Substitutions in an antibody Fv against a Bacillaceae acylphosphatase

Target acylphosphatase: METKRLLVFGNTQGVGFRKYTRKVAYLYNIAGWVQNKPDGSVEIVAQGSSEMMELFIEKVKKGPKKAIVSKVNVLSVNCNKNYKAFKILRK

Starting Fv, numbered sequentially along each chain: VH: QVQLVQSGAEVKKPGSSVKVSCKASGGTSDFSLTSWVRQAPGQGLEWMGGILPDIDFINYAQKFQGRVTITADESTSTAYMELSSLRSEDTAVYYCARSVNEGLYFEFWGQGTLVTVSS VL: DIVMTQSPDSLAVSLGERATINCKSSQSLLILYNGKNGVAWYQQKPGQPPKLLIYWASTRASGVPDRFSGSGSGTDFTLTISSLQAEDVAVYYCQQAATVNATFGQGTKVEIK

Backbone model:
């Protein structure tokens, strides 16, 4: 069980990125959340097994067809919180 | 209400391939994961693989990796499963199955397609 | 792969009596994505596709009689038929629905005693 924070840069808002991320989380058993940032990036907190996390990150790097993902910053986080869902956060 | 209608029974020779179709009707824009599950005579249920086209997701059971190909044609709401290099132990009923909810259980099943592999 | 082990392999029960089928998984079926236990139960009669009875371990599917119930968590799960009817003669399967690579128990044949 590991927790990662992803910051996704590029043309990533208004392209279905958050819904795409939730579908990927569903298939790879990832809990956490995704949100749009005011700076135009997408922020993800993801919690899951190491194997599924690798697959999840690879899908995030690709993004949905309409997105252009130029960079994904991946940070390991020490987290006491156990997420029980994967949510799309709105403002 | 989703309905899954599969192509008809087939008799095949060892070493050949079979392609089974599964057409969804009942009009949903939701592209749920579509899975293929088989059942040999007198045996249990065995998942072969699944496809979710809108996120370019395809996954196969390790046992069938290299012999199974699952595809989908979204314009016709039809999924396909092709199994190559057939052997007699591939004789089974092949089902397509899916759920309309976010679940990896199977709420809707096709009627099944009997594939018989005999010399 | 997650192994699902059913017990018993076969079960004979008198009409109106309780039938209990157990299913044990090789690892926890608690789904991180939604907090549910990823277990489904199916009924299959000869010549028919499986029919979903229970999902998320305890949720009854639409149109399924309330004599069918599911329980359990973690690795141990149970399907109960509270009062067996003649039409309940079938093979029953559990399924782990916690990962995409679905796996099924070997099946339990339920008969009238």
């Amino acid at each position: 069980m590991e927790t990662k924070r992803l910051l996704v840069f590029g043309n990533t808002q208004g392209v279905g990125f958050r819904k795409y991320t939730r579908k990927v989380a569903y298939l790879y058993n990832i809990a956490g959340w995704v949100q749009n940032k005011p700076d135009g990036s997408v922020e993800i907190v993801a919690q899951g097994s190491s194997e599924m996390m690798e697959l999840f990150i690879e899908k995030v790097k690709k993004g949905p067809k309409k997105a252009i993902v130029s960079k994904v910053n991946v940070l390991s986080v020490n987290c006491n919180k156990n997420y029980k869902a994967f949510k799309i956060l709105r403002k | 209400q989703v309905q899954l209608v599969q192509s008809g029974a087939e008799v095949k020779k060892p070493g050949s391939s079979v392609k089974v179709s599964c057409k969804a009707s009942g009009g949903t824009s939701d592209f749920s994961l579509t899975s293929w599950v088989r059942q040999a005579p007198g045996q249990g249920l065995e998942w072969m693989g699944g496809i979710l086209p809108d996120i370019d997701f395809i996954n196969y059971a390790q046992k069938f990796q290299g012999r199974v190909t699952i595809t989908a044609d979204e314009s016709t709401s039809t999924a396909y499963m092709e199994l190559s290099s057939l052997r007699s132990e591939d004789t089974a009923v092949y089902y397509c199955a899916r759920s309309v909810n976010e679940g990896l259980y199977f709420e809707f099943w096709g009627q099944g397609t009997l594939v018989t592999v005999s010399s | 792969d997650i192994v699902m082990t059913q017990s018993p392999d076969s079960l004979a029960v008198s009409l109106g009596e309780r039938a209990t089928i157990n299913c044990k998984s090789s690892q926890s079926l608690l789904i991180l994505y939604n907090g549910k236990n990823g277990v489904a139960w199916y009924q299959q009669k000869p010549g028919q596709p499986p029919k979903l009875l229970i999902y998320w371990a305890s949720t009854r599917a639409s149109g399924v009689p309330d004599r069918f119930s599911g329980s359990g968590s973690g690795t141990d799960f149970t399907l109960t038929i509270s009062s067996l009817q003649a039409e309940d003669v079938a093979v029953y399967y559990c399924q782990q629905a916690a990962t995409v690579n679905a796996t099924f128990g070997q099946g339990t044949k339920v008969e009238i005693k």

All structures and effects described here came from comparing predicted interfaces, and none was measured.

1. The light Tyr33→Arg variant was set against the starting design, and its predicted binding was superior. In CDR-L1, Tyr33 had lain against target Arg22, Ala25, Tyr26 and Phe86. Arg33 kept the Tyr26 packing, hydrogen-bonded to that residue's backbone and paired its own backbone with target Lys84. The Fv also shifted, bringing heavy Phe57 and Ile58 to target Lys59 and heavy Asn59 to target Tyr28, while heavy Ile55 lost some of its hold. The gain may have owed much to this reseating. The variant became the running best.

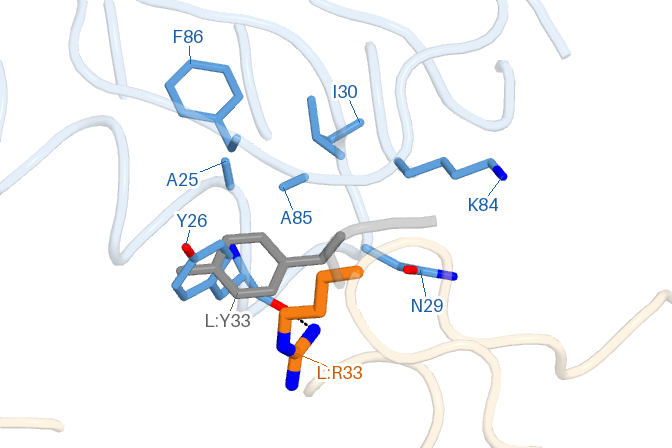
Light Tyr33→Arg near target Tyr26, Lys84 and Phe86, with the old side chain gray, the new one orange and the target blue. Throughout, dashed lines are the polar contacts of just the one model drawn; the text counts only contacts that most of the models share.

2. The variant with heavy Phe57→Tyr and light Asn101→Val performed far worse than the running best in the prediction. Phe57, in CDR-H2, had packed against target Leu27, Tyr28 and Lys59, whereas Tyr57 kept only Leu27. Val101, in CDR-L3, lost the asparagine's faint contacts. The Fv moved again, breaking the hydrogen bonds from heavy Ile58 and Asn59. An added hydroxyl may have suited this largely nonpolar spot poorly, though the substitutions were not separated.

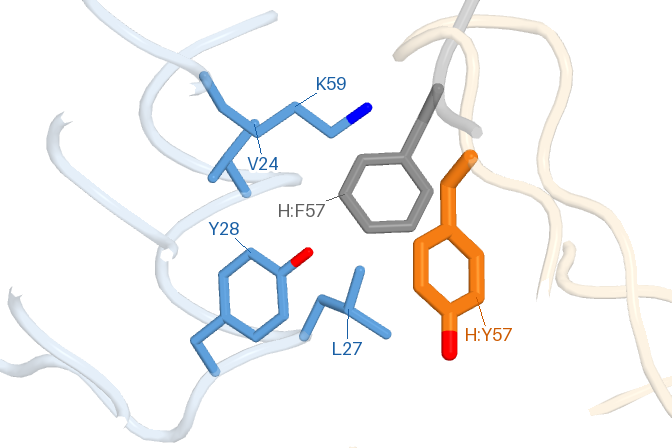
Heavy Phe57→Tyr with target Val24, Leu27, Tyr28 and Lys59.

3. Taken together, light Lys36→Gln and light Val100→Ala appeared neutral for predicted binding. Neither residue at 36 engaged the target steadily. Ala100 gave up valine's packing on target Tyr28 but still lay against target Leu27 and kept the backbone hydrogen bond to it, which may have mattered more than the extra methyl groups.

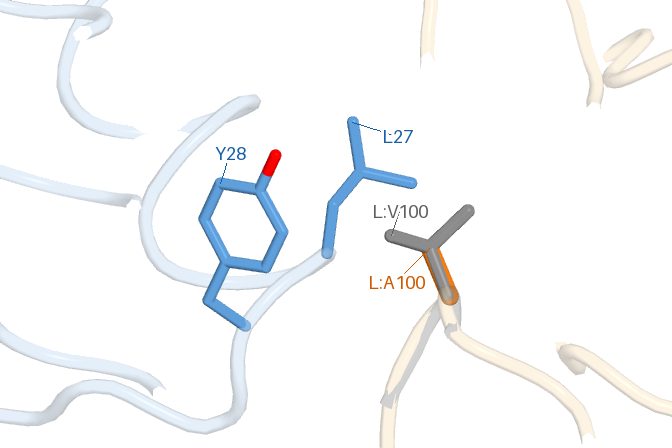
Light Val100→Ala with target Leu27 and Tyr28.

4. With heavy Phe31→Asp and heavy Leu104→Thr, predicted binding was superior to that of the running best. Position 31, in CDR-H1, made no lasting contact before or after, and position 104, in CDR-H3, only grazed target Leu27 in either form. Light Asn101 newly packed against target Met52, but the contacts did not really explain the gain. Both substitutions were carried forward.

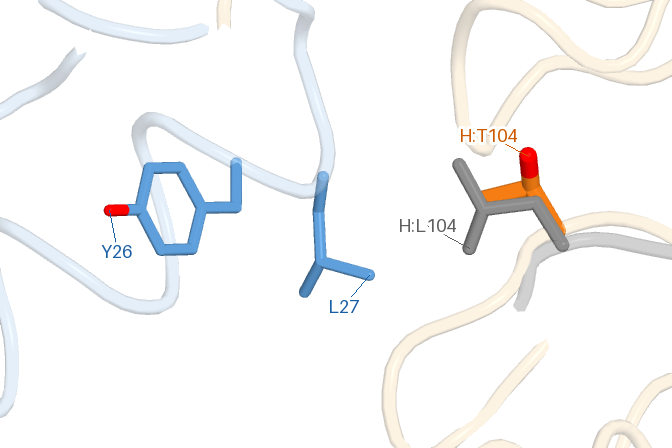
Heavy Leu104→Thr with target Tyr26 and Leu27.

5. The variant with heavy Asp54→Ala and heavy Asp56→Tyr was modelled as binding on par with the running best. Ala54 lost the salt bridge to target Lys23, and Tyr56, like the aspartate, merely brushed target Lys62. The salt bridge was apparently dispensable at this stage, unless the tyrosine masked its loss.

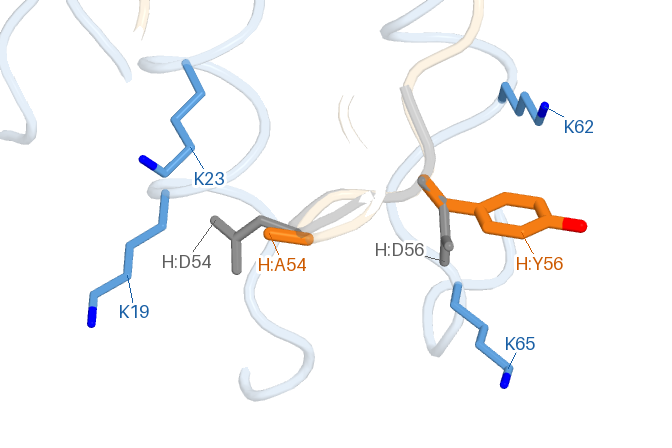
Heavy Asp54→Ala and Asp56→Tyr with target Lys19, Lys23, Lys62 and Lys65.

6. As a pair, light Leu30→Met and light Val100→Arg appeared to disfavor predicted binding strongly. Met30 kept the backbone hydrogen bond to target Asn29, and Arg100 retained valine's contacts with target Leu27 and Tyr28. Elsewhere, heavy Asn59 stopped packing on Tyr28 and light Asn101 left target Met52. A long, charged side chain may have been awkward where valine and alanine both fitted, but these modest changes hardly accounted for so large a drop.

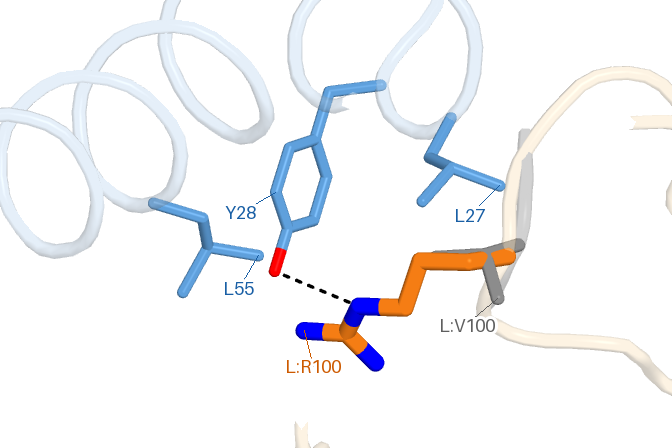
Light Val100→Arg with target Leu27, Tyr28 and Leu55.

7. The variant with light Ala98→Leu and light Thr99→Ile was predicted to bind better than the running best. In CDR-L3, Leu98 packed against target Asn29, which alanine had scarcely reached. Ile99 kept threonine's contacts with target Tyr28 and Met52, offering these greasy neighbors a wholly nonpolar surface. Heavy Asp54 and Ile55 also engaged target Lys19, and heavy Asn59 hydrogen-bonded to target Lys59, although light Asn101 left Met52. Better hydrophobic packing plausibly helped, and the pair entered the running best.

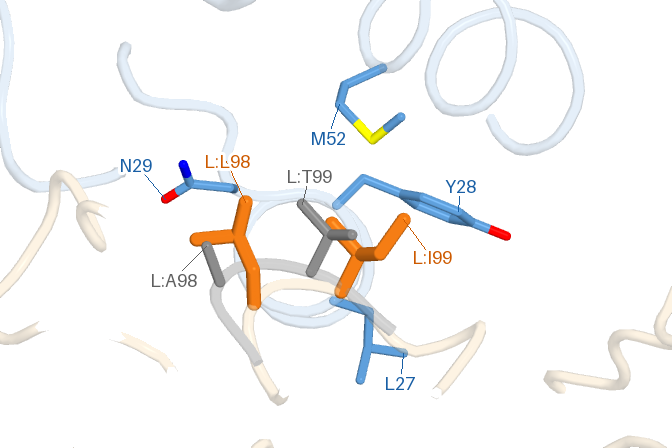
Light Ala98→Leu and Thr99→Ile with target Leu27, Tyr28, Asn29 and Met52.

8. Against the target, the light Arg33→Thr variant performed on par with the running best in the prediction. Threonine lost the hydrogen bonds to the backbones of target Tyr26 and Lys84, but stayed against Tyr26 and added target Ala85. The earlier gain therefore probably did not depend on arginine's charge or hydrogen bonds.

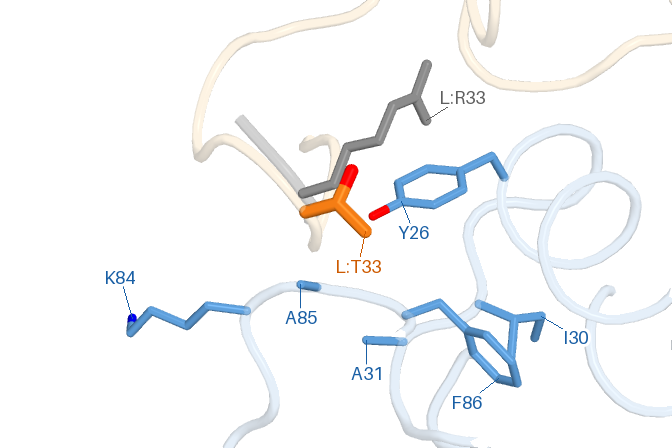
Light Arg33→Thr with target Tyr26, Lys84 and Ala85.

9. Together, heavy Leu52→Asn and heavy Asp56→Tyr appeared to disfavor predicted binding. Asn52 lost leucine's glancing contacts with target Lys23 and Leu27. Asp56 had by now been hydrogen-bonding to the backbone of target Lys65, whereas Tyr56 only packed on it and on target Pro64. Heavy Asp31 formed a salt bridge with Lys23 as heavy Asp54 lost its own, and heavy Ile55 left target Lys19 and Tyr20. A loosened CDR-H2 was a plausible cause.

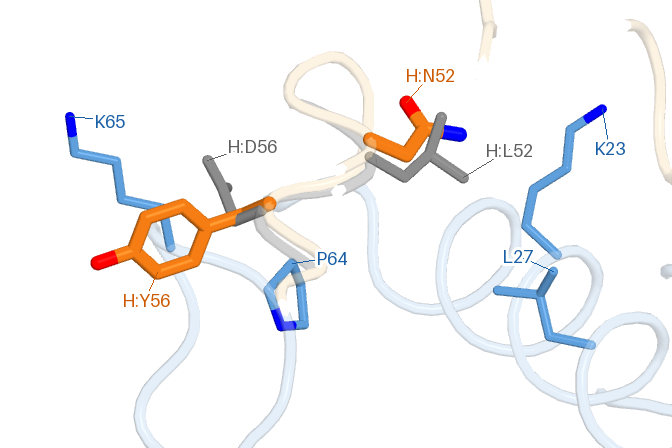
Heavy Leu52→Asn and Asp56→Tyr with target Lys23, Leu27, Pro64 and Lys65.

10. The light Asn101→Ser variant was indistinguishable from the running best in predicted binding. Asparagine had only skimmed target Tyr28, and serine made no persistent contact. The hydrogen bond from heavy Asn59 to target Lys59 also disappeared, so neither interaction seemed essential.

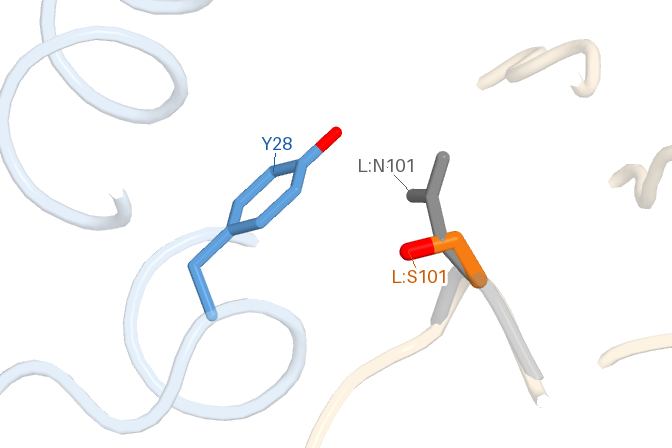
Light Asn101→Ser with target Tyr28.

11. The variant with heavy Leu52→Phe and light Arg33→Met was predicted to perform on par with the running best. Phe52 packed against target Lys23, which leucine had only grazed, and heavy Asp31 formed a salt bridge with that lysine. Met33 exchanged arginine's hydrogen bonds for broader packing on target Tyr26, Asn29, Ile30, Ala31 and Ala85. As with threonine, an uncharged residue against Tyr26 seemed sufficient.

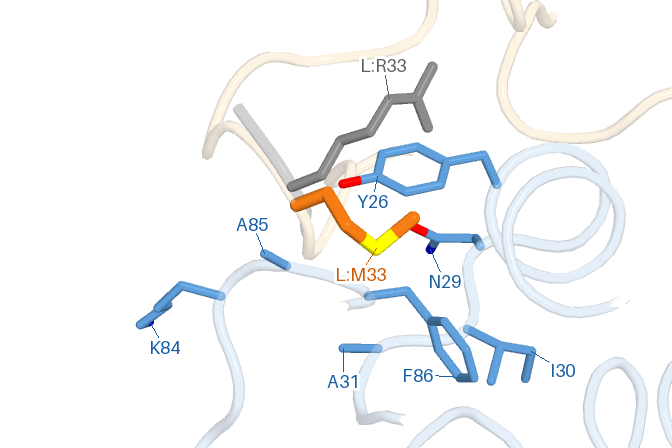
Light Arg33→Met with target Tyr26, Asn29, Ile30, Ala31 and Ala85.

12. Combined, heavy Leu52→Ile and light Leu98→Ala appeared to weaken predicted binding. Ile52 sat more firmly on target Leu27, but Ala98 fell back to marginal contact with target Asn29. This fitted the idea that Leu98 filled useful space, although the isoleucine could have shared the blame.

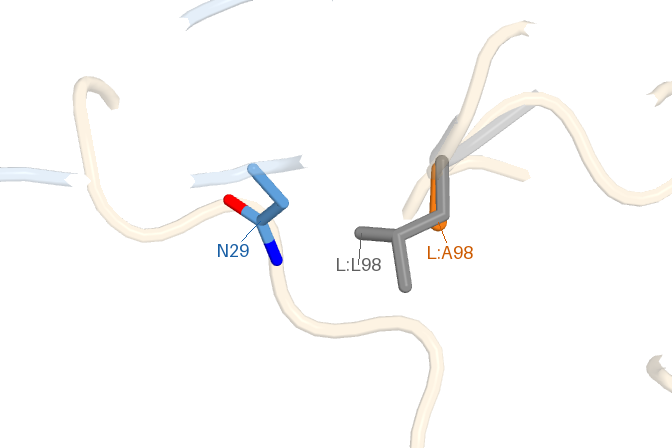
Light Leu98→Ala with target Asn29.

13. With heavy Asp54→Trp and light Leu32→Phe, predicted binding was inferior to that of the running best. Trp54 replaced the salt bridges to target Lys19 and Lys23 with packing alone, and heavy Ile55 lost Lys19. Phe32 kept leucine's contacts with target Met1 and Asn29 but traded target Ala31 for Lys84. Since an earlier variant had tolerated alanine at 54, added bulk at either site may have mattered as much as lost charge.

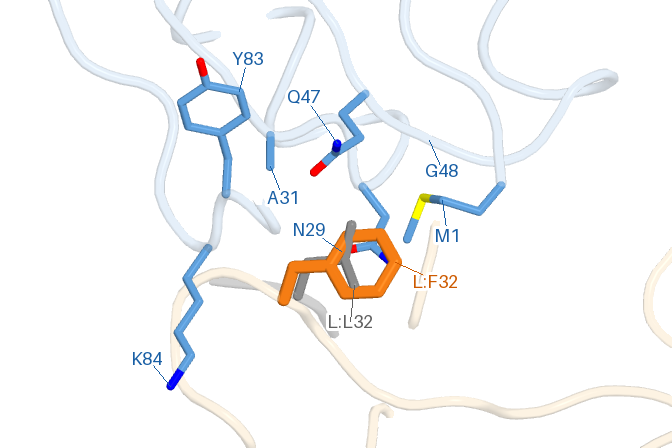
Light Leu32→Phe with target Met1, Asn29, Ala31 and Lys84.

14. The variant with heavy Ile55→Tyr and light Asn101→Tyr performed worse than the running best in the prediction. Ile55 had lain against target Lys19, Tyr20 and Lys23, while Tyr55 kept only Tyr20. Heavy Asp54 lost its salt bridges, and light Arg33 its hydrogen bond to target Tyr26. Tyr101 gained packing on target Tyr28, Met52 and Leu55, and the heavy chain found new polar contacts with target Lys62 and Lys65. These apparently did not repay the weaker grip on the helix bearing Lys19 and Lys23.

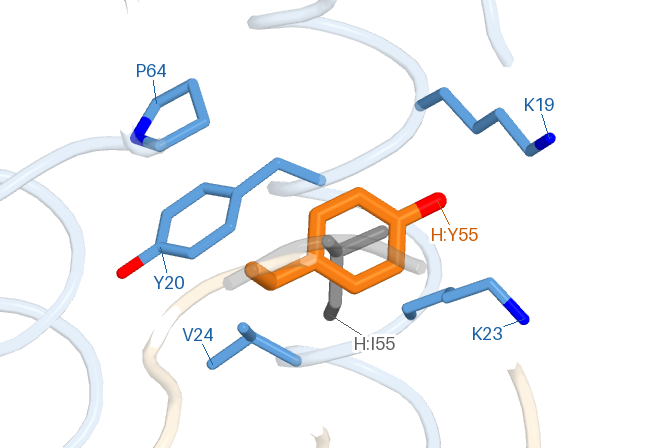
Heavy Ile55→Tyr with target Lys19, Tyr20 and Lys23.

15. In combination, heavy Phe57→Trp and light Arg33→Glu appeared to disfavor predicted binding heavily. Phe57 had nestled among target Val24, Leu27, Tyr28 and Lys59, but Trp57 kept only Leu27, and light Val100 slipped off Tyr28. Glu33 still packed on target Tyr26 and paired with the Lys84 backbone, but lost the hydrogen bond to Tyr26. Given the tolerance seen at 33, the larger ring was the likelier cause, though no other acid was tried there.

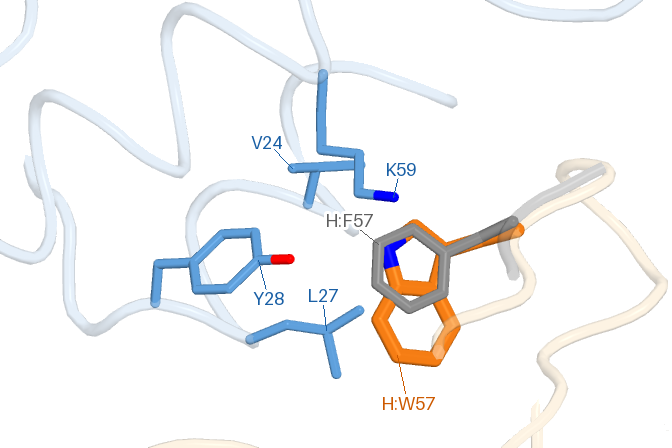
Heavy Phe57→Trp with target Val24, Leu27, Tyr28 and Lys59.

16. The variant with heavy Phe57→Trp and light Ile99→Tyr was far inferior to the running best in predicted binding. This time Trp57 retained target Leu27, Tyr28 and Lys59 and hydrogen-bonded to Tyr28, but it again missed Val24. Tyr99 kept isoleucine's contacts and added target Asn29. Heavy Ile55 left target Lys19, and heavy Asn59 and light Arg33 lost hydrogen bonds. Larger rings on both sides of Tyr28 may have kept the Fv from seating properly.

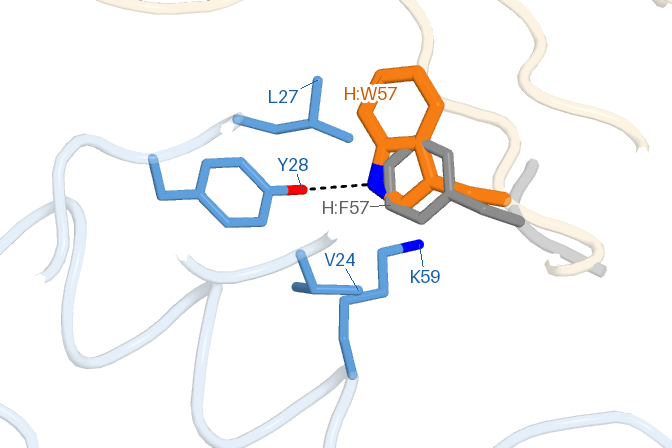
Heavy Phe57→Trp with target Val24, Leu27, Tyr28 and Lys59.

The best design overall was variant 7, carrying heavy Phe31→Asp and Leu104→Thr with light Tyr33→Arg, Ala98→Leu and Thr99→Ile. It was predicted to bind far better than the starting Fv, and its interface was modelled with confidence.

Final Fv: VH: QVQLVQSGAEVKKPGSSVKVSCKASGGTSDDSLTSWVRQAPGQGLEWMGGILPDIDFINYAQKFQGRVTITADESTSTAYMELSSLRSEDTAVYYCARSVNEGTYFEFWGQGTLVTVSS VL: DIVMTQSPDSLAVSLGERATINCKSSQSLLILRNGKNGVAWYQQKPGQPPKLLIYWASTRASGVPDRFSGSGSGTDFTLTISSLQAEDVAVYYCQQALIVNATFGQGTKVEIK

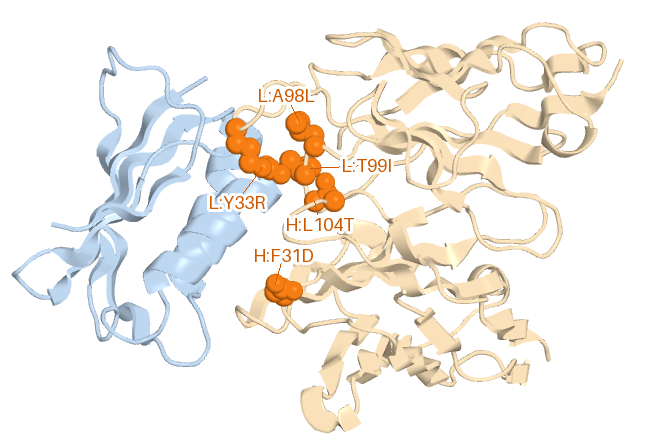
The final complex, with the target pale blue, the Fv pale orange and side chains that differ from the start as orange spheres.

The predictions favored a close nonpolar fit around target Leu27, Tyr28 and Asn29. That meant phenylalanine at heavy 57, leucine and isoleucine at light 98 and 99, and a small residue at light 100, supported by backbone hydrogen bonds from light 30, 32 and 100. At light 33, arginine was favored over tyrosine, and threonine or methionine seemed to serve equally well against target Tyr26. Toward target Lys19, Lys23 and Lys65, the best model placed heavy Ile55 between Asp54 and Asp56, although the acids were not always needed. Polar residues at heavy 31 and 104 were also favored as a pair, for unclear reasons.

The predictions argued most strongly against enlarging heavy Phe57, since every variant that did so fared far worse. Arginine at light 100, tyrosine at light 99, and large rings at heavy 54, heavy 55 or light 32 also accompanied weaker predicted binding. Each of these came with a second substitution, so the individual warnings remained inferences.